Side-chain preferences of a minibinder for a Streptomycetaceae 2OG-Fe(II) oxygenase

The starting design is a 63-residue minibinder that lays two helices and their connecting loop across a surface formed mostly by loops of its target, a 2OG-Fe(II) oxygenase from Streptomycetaceae. All structures here are predicted, and every binding outcome is computed from them rather than measured.

Target sequence: MMDANANARVIGEPGQWAAIVSGLGPAVCAELVERCRSLDTVTPGVVGQKSLPDHRVGHSRLLPRSALFEDVYQLIRDAGETLNRRYFELDVTDIVKPPQFLEYVEGRGHFHWHNDYGLERPLSKRKLTVSIQLTDGRDYEGGDFEVFGTPQPMPRAQGSIVVLPAFVHHKVTSVTSGVRCALVGWLAGPQLR

Starting binder sequence: SEKEMIKETLLLFFKDGESKLLRLYVKAVSKEYKIKIEGDILKVDLITKSGKKYEIILNEKDR

The predicted pose of the binder on its target:
């Protein structure tokens, strides 16, 4: 499933985030973008803020659990579990909400500071966020993935996979030129006492 | 505000009985901290990684 990219390397800050820089090759990323663009779009919700034009993420698509996307589900599980063992040591189980394909378009592509744990009480079972950079970071401007308390943004190299505990606050800055495509998924887990 | 973001997250963990996540979260946002839980009351004193100091007191029943 995950291709062993010779340029892939692992970095991270224990308890906050980890990444597999260039974890997927460009051809895999391009194929995923094309495959996901065949899906129907949905408007992403912003908890506590009504859908305002200036605060929306561009286009969002849900990846159903099916044969067509089993490779993506497995990729998210593998990357999440691998980096979790080294950097976070949370108890995790499986994907329970469909992963999302996101397009952050020029002029509207952003997401304010949030965490993925506290969006709604049913979502409190999320323990890890897995974000996959599909667009070559040189093909758009802005659109930085920022983690709260970390001065440098997450890697922009195409195919990079970022994993963080779901309680870690993060954002995506406005895309000012081009389009940023990403896949985001979540691993659930039991209550941790 | 930053303080309110932190308070809301702490309250969710406290209400959900996620005591390990609560401690990991405070560690993740702070360079220095002290956590006390007494019954329904959570007290957190912290200095954020940017150097801001917050004193947070929450009741499990808060909204």
């Amino acid at each position: 499933m995950m291709d062993a990219n010779a340029n892939a390397r692992v970095i991270g800050e224990p308890g906050q985030w980890a990444a597999i820089v260039s974890g997927l090759g460009p051809a895999v990323c391009a194929e995923l973008v094309e495959r996901c663009r065949s899906l129907d779009t949905v408007t992403p919700g912003v908890v506590g803020q009504k859908s305002l034009p200036d605060h929306r993420v561009g286009h969002s698509r849900l990846l159903p659990r099916s044969a067509l996307f089993e490779d993506v589900y497995q990729l998210i599980r593998d990357a999440g579990e691998t980096l979790n063992r080294r950097y976070f040591e949370l108890d995790v189980t499986d994907i329970v909400k469909p992963p999302q394909f996101l397009e952050y378009v020029e002029g509207r592509g952003h997401f304010h500071w949030h965490n993925d744990y506290g969006l709604e009480r049913p979502l409190s079972k999320r323990k890890l966020t897995v974000s996959i950079q599909l667009t070559d970071g040189r093909d758009y401007e802005g659109g930085d993935f920022e983690v709260f308390g970390t001065p440098q943004p997450m890697p922009r190299a195409q195919g990079s996979i970022v994993v963080l505990p779901a309680f870690v606050h993060h954002k995506v800055t406005s895309v000012t030129s081009g389009v940023r495509c990403a896949l985001v998924g979540w691993l659930a887990g039991p209550q941790l006492r | 505000s930053e303080k309110e973001m932190i308070k809301e997250t702490l309250l969710l963990f406290f209400k959900d009985g996620e005591s390990k996540l609560l401690r990991l979260y405070v560690k993740a946002v702070s360079k220095e901290y002290k956590i006390k839980i007494e019954g329904d009351i959570l007290k957190v004193d912290l200095i954020t990684k940017s150097g801001k100091k917050y004193e947070i007191i929450l009741n499990e029943k808060d909204r």

On the binder's first helix, Glu2 and Met5 lie against target Phe148, Thr9 hydrogen-bonds to target Asn115, and Phe13 rests on target Tyr117 and Phe167. Around the turn, binder Asp16 and Glu18 form salt bridges with target Arg121 and Lys127. The second helix pairs its backbone with that of target Leu192 and gathers binder Leu21, Leu24 and Tyr25 around target Phe167. Each mutant is made from the running best, initially this design, and all mutated positions belong to the binder.

1. The first mutant modeled combines Leu12Ile and Glu18Asp, and it appears to impair binding severely. Leu12 only grazes the target, whereas Glu18 pairs with target Lys127 and hydrogen-bonds to the backbone of target Leu192. The shorter aspartate may fall short of these partners, but the mutant has no reliable pose to confirm this.

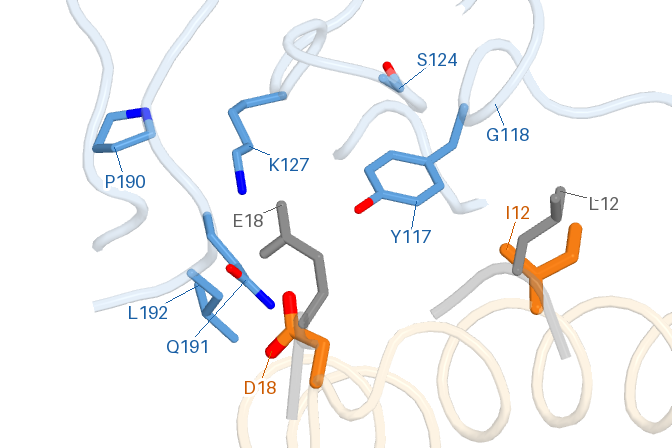
Glu18Asp and Leu12Ile are shown near target Tyr117, Lys127 and Leu192, with old side chains gray, new ones orange and target residues blue. Throughout, dashed lines are the polar contacts of just the one model drawn; the discussion ignores those that don't recur across predictions.

2. When Met5Phe and Gly17Arg are applied, predicted binding weakens. Flexible Met5 fits against target Phe148 and His169, where a rigid ring may sit less easily, and Gly17 lies in a turn that may depend on glycine's backbone freedom. The mutant's placement is too uncertain to separate these explanations.

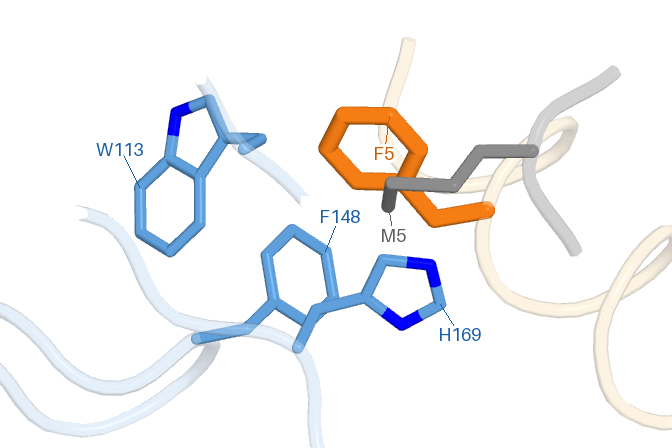
Met5Phe is shown with target Trp113, Phe148 and His169.

3. The binder bearing Thr9Val, Tyr25Met and Lys49Gln is expected to engage the target far less tightly than the running best does. Thr9 and Tyr25 hydrogen-bond to target Asn115 and His169, respectively, while Lys49 is peripheral at this stage. Losing the hydroxyls and the aromatic ring is a plausible cause, though the new contacts are unresolved.

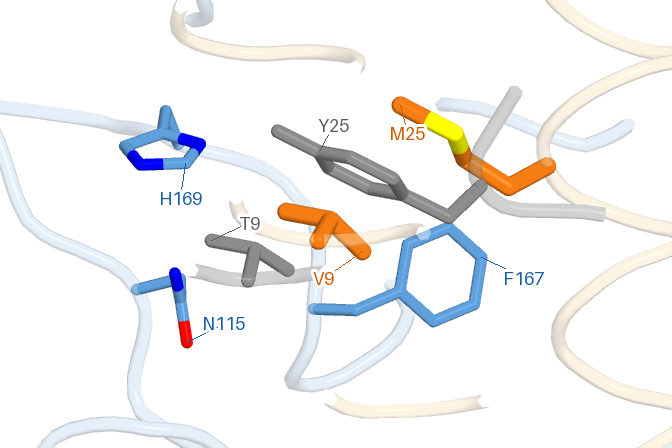
Thr9Val and Tyr25Met are shown with target Asn115, Phe167 and His169.

4. In modeled binding, the Asp16Glu and Lys20Glu mutant greatly underperforms the running best. No dependable pose emerges, but lengthening Asp16 could disturb its bonds to target Tyr117 and Arg121. Reversing the charge of Lys20, which lies along target Leu192 and Arg193, may also contribute.

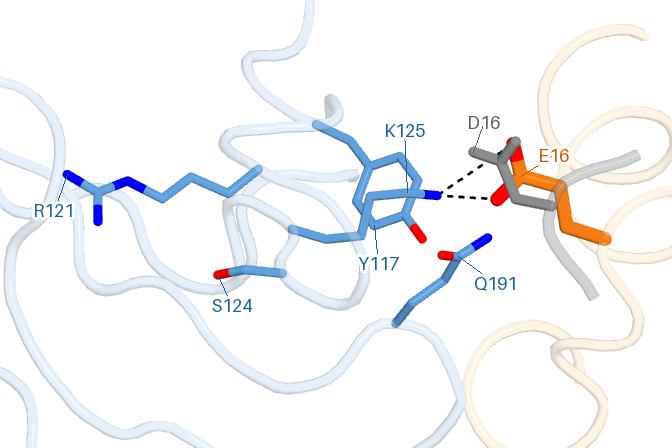
Asp16Glu is shown with target Tyr117, Arg121 and Gln191.

5. Following Phe13Pro, Glu18Arg and Leu21Arg, the target is predicted to be bound far worse than by the running best. The complex is poorly defined, and each mutation is a possible liability. Proline interrupts a helix, Arg18 puts a positive charge where glutamate paired with target Lys127, and Arg21 replaces a hydrophobic contact with target Phe167 and Leu192.

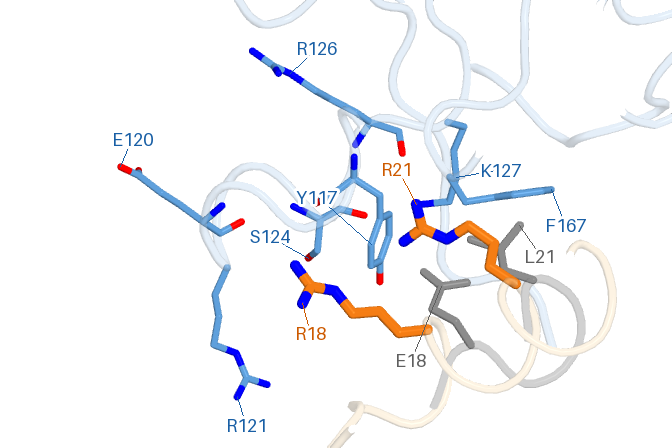
Leu21Arg and Glu18Arg are overlaid on the earlier pose near target Tyr117, Lys127 and Phe167.

6. Modeling Glu18Asn, Leu24Asn and Tyr25Phe suggests that they sharply impair binding. They remove the charge facing target Lys127, make a contact with target Phe167 polar, and delete the hydroxyl near target His169. Without a trustworthy pose, the loss cannot be assigned among them.

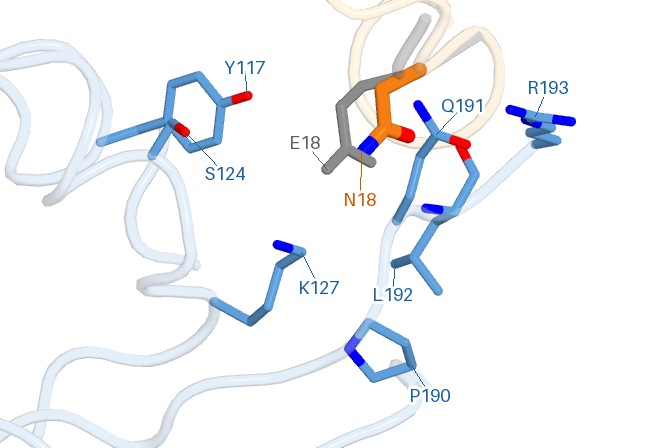
Glu18Asn is overlaid on the earlier pose near target Lys127, Gln191 and Leu192.

7. With Leu12Val, Leu21Tyr and Leu24Gln applied, binding is expected to weaken. Leu21 and Leu24 cover target Phe167, and a bulkier ring beside a polar amide may cover it less well. Valine also suits a helix less than leucine does, although the mutant's actual arrangement remains uncertain.

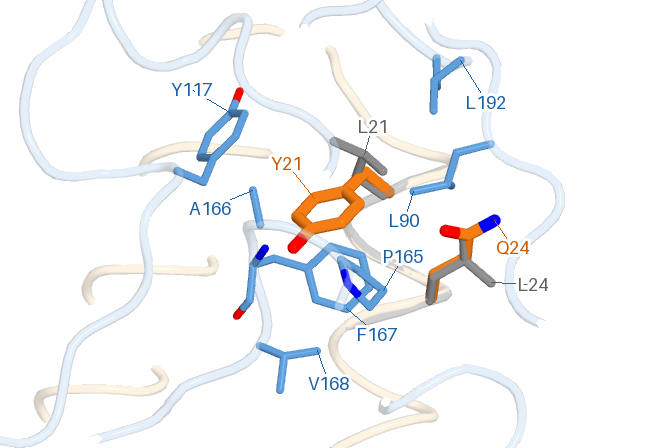
Leu21Tyr and Leu24Gln are overlaid on the earlier pose near target Leu90, Tyr117 and Phe167.

8. The binder carrying Phe13Tyr, Tyr25Trp and Val29Trp is computed to hold the target less tightly than the running best does. All three enlarge side chains already in contact, Phe13 and Tyr25 with target Phe167 and Val29 with target Phe148. Crowding is a reasonable inference, but the model does not settle on a binding mode.

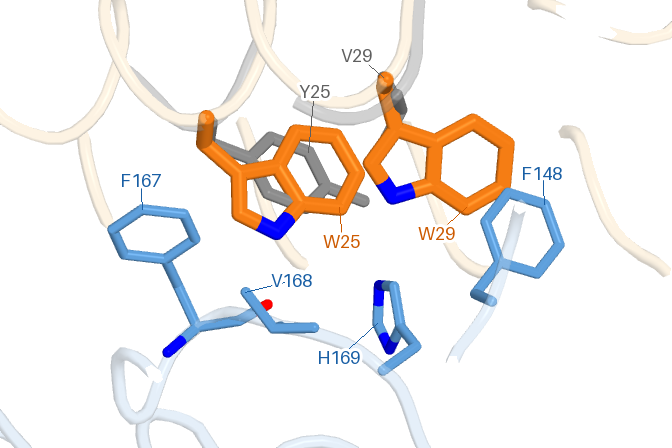
Tyr25Trp and Val29Trp are overlaid on the earlier pose near target Phe148, Phe167 and His169.

9. The Glu2Met, Thr9Trp and Gly17Tyr mutant trails the running best in predicted binding. Tryptophan may be too large where Thr9 bonds to target Asn115, and tyrosine may strain the turn. The pose is too doubtful to show whether Met2 keeps the contact with target Phe148.

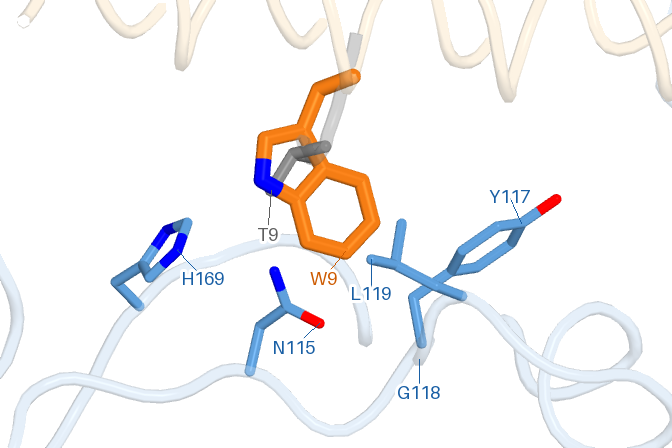
Thr9Trp is shown with target Asn115, Tyr117 and His169.

10. After Asp16Leu and Lys20Arg, the target is expected to be bound less well. Leu16 touches target Leu192 but gives up aspartate's bonds to target Tyr117, Arg121 and Gln191, while Arg20 leaves target Leu192 for a salt bridge with target Glu89. The binder shifts, and its new contacts apparently fail to repay those lost. The starting design remains the running best.

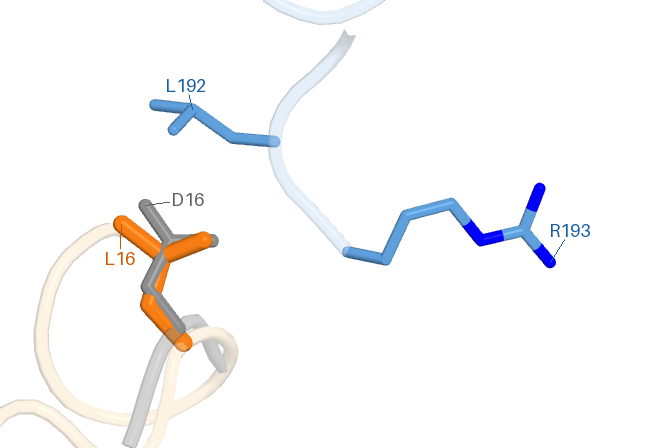
Asp16Leu is shown near target Leu192 and Arg193, with the old binder overlaid on the new pose.

11. Modeled next are Phe13Leu, Lys20Arg and Leu24Tyr, which appear to enhance binding greatly. Leu13 and Arg20 keep their predecessors' contacts. Where Leu24 met only target Phe167, Tyr24 also reaches target Gly15, Phe88 and Leu90 and hydrogen-bonds to the Phe88 backbone. A ring tipped with a hydroxyl suits such a hydrophobic patch with a polar edge, making Tyr24 the likeliest contributor, although it is not tested alone. Elsewhere, binder Met5 gains contact with target Trp113, and binder Thr9 loses its bond to target Asn115. All three mutations are carried forward.

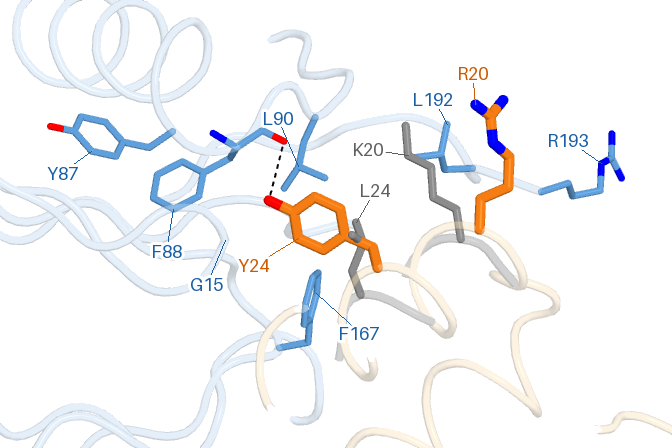
Leu24Tyr and Lys20Arg are shown with target Gly15, Phe88, Leu90, Phe167 and Leu192.

12. When Ser19Thr and Leu22Ile are introduced, predicted binding strengthens. Position 19 only brushes target Leu192 and Arg193 before and after, and position 22 makes no lasting contact, so the contacts do not explain the gain. Both second-helix mutations join the running best.

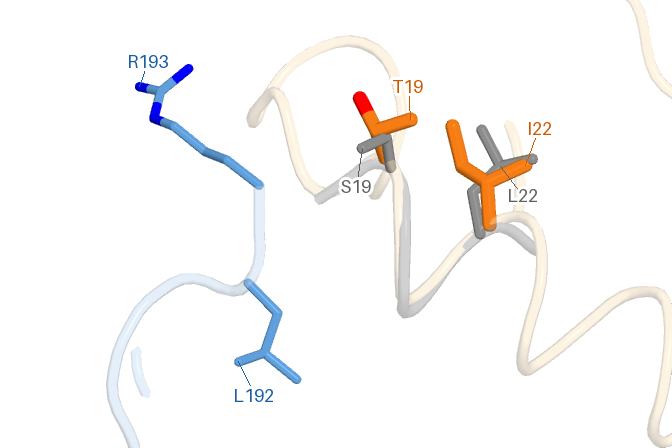
Ser19Thr and Leu22Ile are shown with target Leu192 and Arg193.

13. The binder bearing Ile22Leu, Tyr24Leu and Glu60Arg is predicted to engage the target far less tightly. Leu24 loses tyrosine's packing and its bond to target Phe88, and merely skims target Leu192. Binder Asp16 also trades target Arg121 for Lys125. Positions 22 and 60 stay off the interface, which supports the importance of Tyr24, though reverting Ile22 may share the cost.

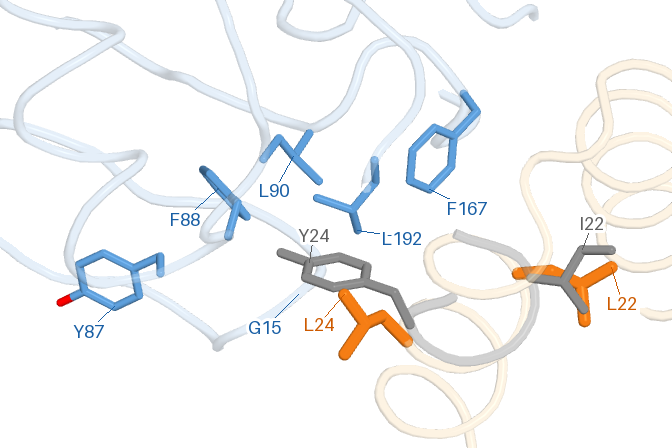
Tyr24Leu and Ile22Leu are shown with target Phe88, Leu90, Phe167 and Leu192.

14. Setting Val29Ile and Glu32Asn against the running best gives roughly a tie in computed binding. Ile29 meets target Phe148 as valine does, and position 32, on the first strand, stays clear of the target. Some polar contacts around the turn disappear without evident net cost. Neither mutation is retained.

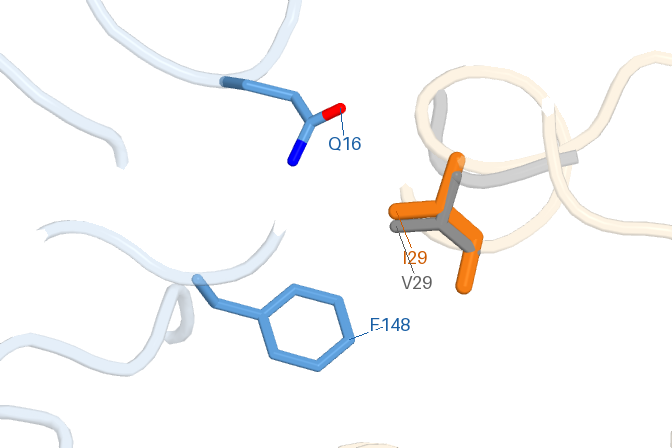
Val29Ile is shown with target Gln16 and Phe148.

15. The Leu13Trp, Glu18Tyr and Thr19Asn mutant outperforms the running best in predicted binding. The pose shifts, and Trp13 lies against target Leu123 and Phe167, whereas leucine met target Tyr117. Tyr18 exchanges the salt bridge to target Lys127 for packing against target Leu123, Leu192 and Arg193, with a hydrogen bond to the last. Position 19, previously marginal, now pairs backbone to backbone with target Arg193, and binder Glu8 and Leu12 reach target Leu119. Broader aromatic packing may outweigh the lost charge pair, and the three mutations are carried forward together.

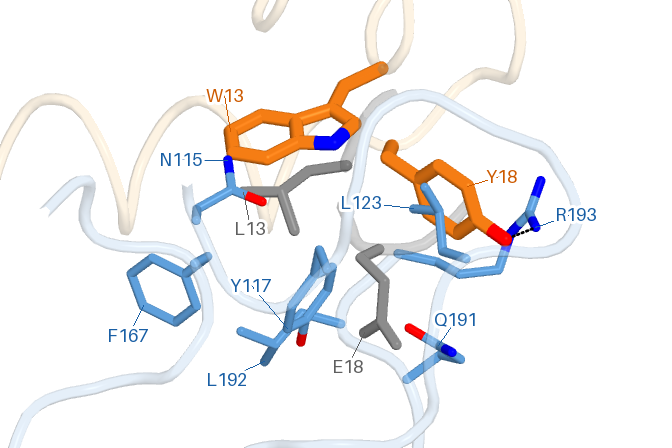
Glu18Tyr and Leu13Trp are shown with target Leu123, Phe167, Leu192 and Arg193.

16. Following Glu8Ile, Gly17Thr and Tyr24Trp, the target is expected to be bound far worse. Tyr24 now sits among target Leu90, Phe167 and Leu192, where tryptophan may not fit. However, the mutant cannot be placed reliably, and altering Glu8 beside target Leu119 or stiffening the turn could also be responsible.

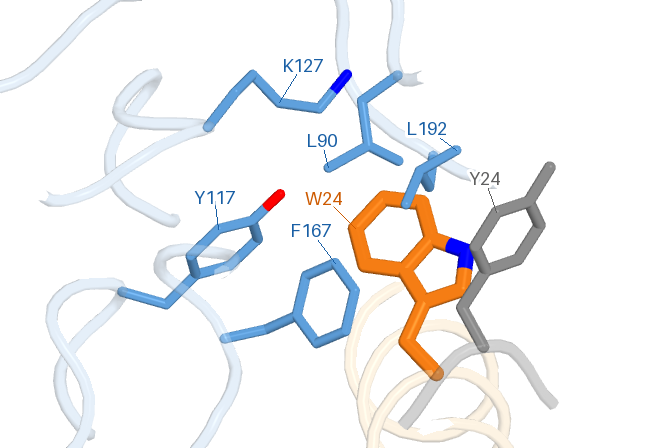
Tyr24Trp is overlaid on the earlier pose near target Leu90, Phe167 and Leu192.

17. Comparing Glu2Asp, Leu21Ser and Lys49Arg with the running best yields a near tie in modeled binding. Asp2 stays on target Phe148. Arg49 keeps lysine's links to target Glu13 and Gly149 while hydrogen-bonding to target Gln16 instead of Pro14. Ser21 gives up packing against target Tyr117, Phe167 and Leu192 but bonds to the Leu192 backbone, and new contacts from binder Leu12 and Trp13 to target Tyr117 may compensate. The running best is unchanged.

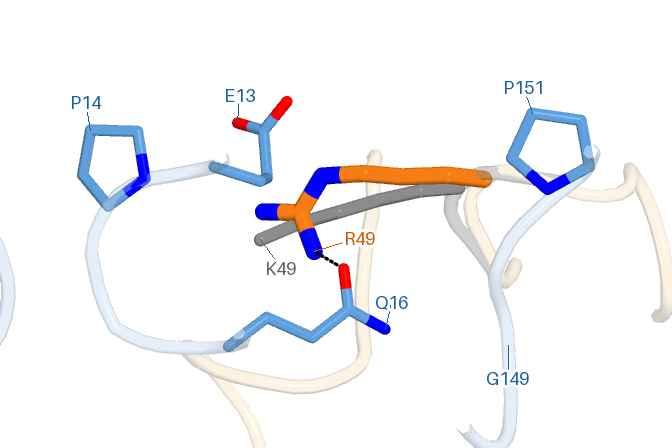
Lys49Arg is shown with target Glu13, Pro14, Gln16 and Gly149.

18. The mutations modeled here are Tyr18Arg, Tyr24Trp and Ala28Leu, and they appear to impair binding severely. Arg18 replaces a ring with a positive charge beside target Arg193, and Leu28 adds bulk where alanine just reaches target Gly15, Gln16 and Val168. Trp24 again accompanies a large loss and an unresolved pose, which is suggestive but does not isolate it.

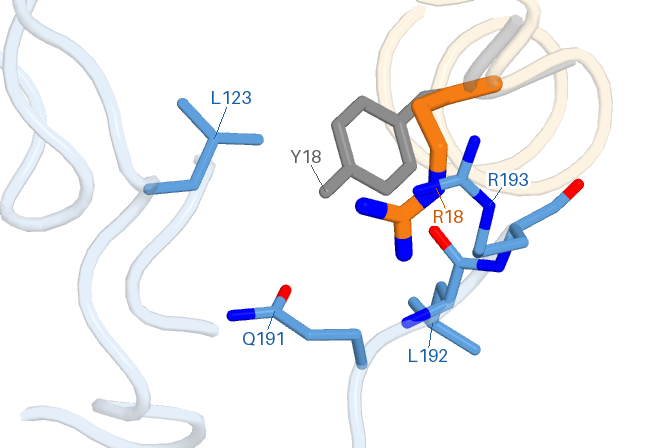
Tyr18Arg is overlaid on the earlier pose near target Leu123, Leu192 and Arg193.

The best design overall is mutant 15, which has a confidently modeled interface and is predicted to bind far better than the start. It carries Phe13Trp, Glu18Tyr, Ser19Asn, Lys20Arg, Leu22Ile and Leu24Tyr.

Final binder sequence: SEKEMIKETLLLWFKDGYNRLIRYYVKAVSKEYKIKIEGDILKVDLITKSGKKYEIILNEKDR

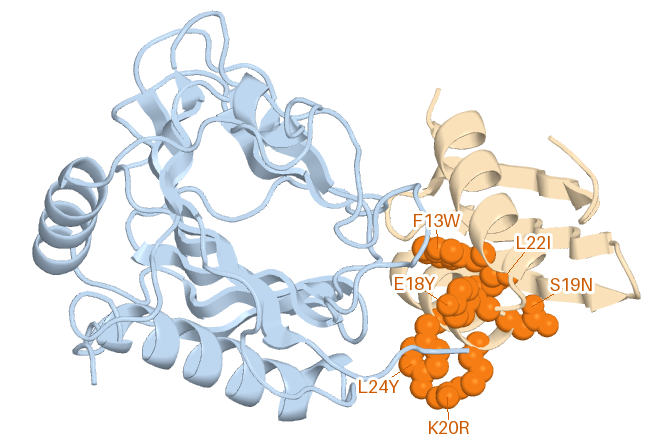
The final complex is shown with the target pale blue, the binder pale orange and side chains that differ from the start as orange spheres.

The predictions favor a binder that covers target Phe167 and the nearby Leu90, Leu123 and Leu192 with aromatic and aliphatic side chains. Tyrosine at binder position 24 has the strongest support, while Trp13 and Tyr18 are favored as a set with Asn19. Binder Leu21 adds to this packing, although serine is tolerated in one combination. At the turn, the preferred design keeps binder Asp16 paired with target Arg121 and bonds the backbone of positions 19 and 20 to target Arg193.

Around target Phe148, the models favor moderately sized hydrophobic residues on the binder: Met5, Ile6 and valine or isoleucine at 29. Binder Thr9 and Tyr25 offer hydroxyls to target His169, and lysine or arginine at binder position 49 pairs with target Glu13.

The predictions argue against proline in the first helix, replacing binder Asp16 or Gly17, arginine at 18, an amide side chain at 24, and tryptophan at 9, 24, 25 or 29. Each of these is seen only alongside other mutations, often without a reliable pose, so the individual cautions remain inferences.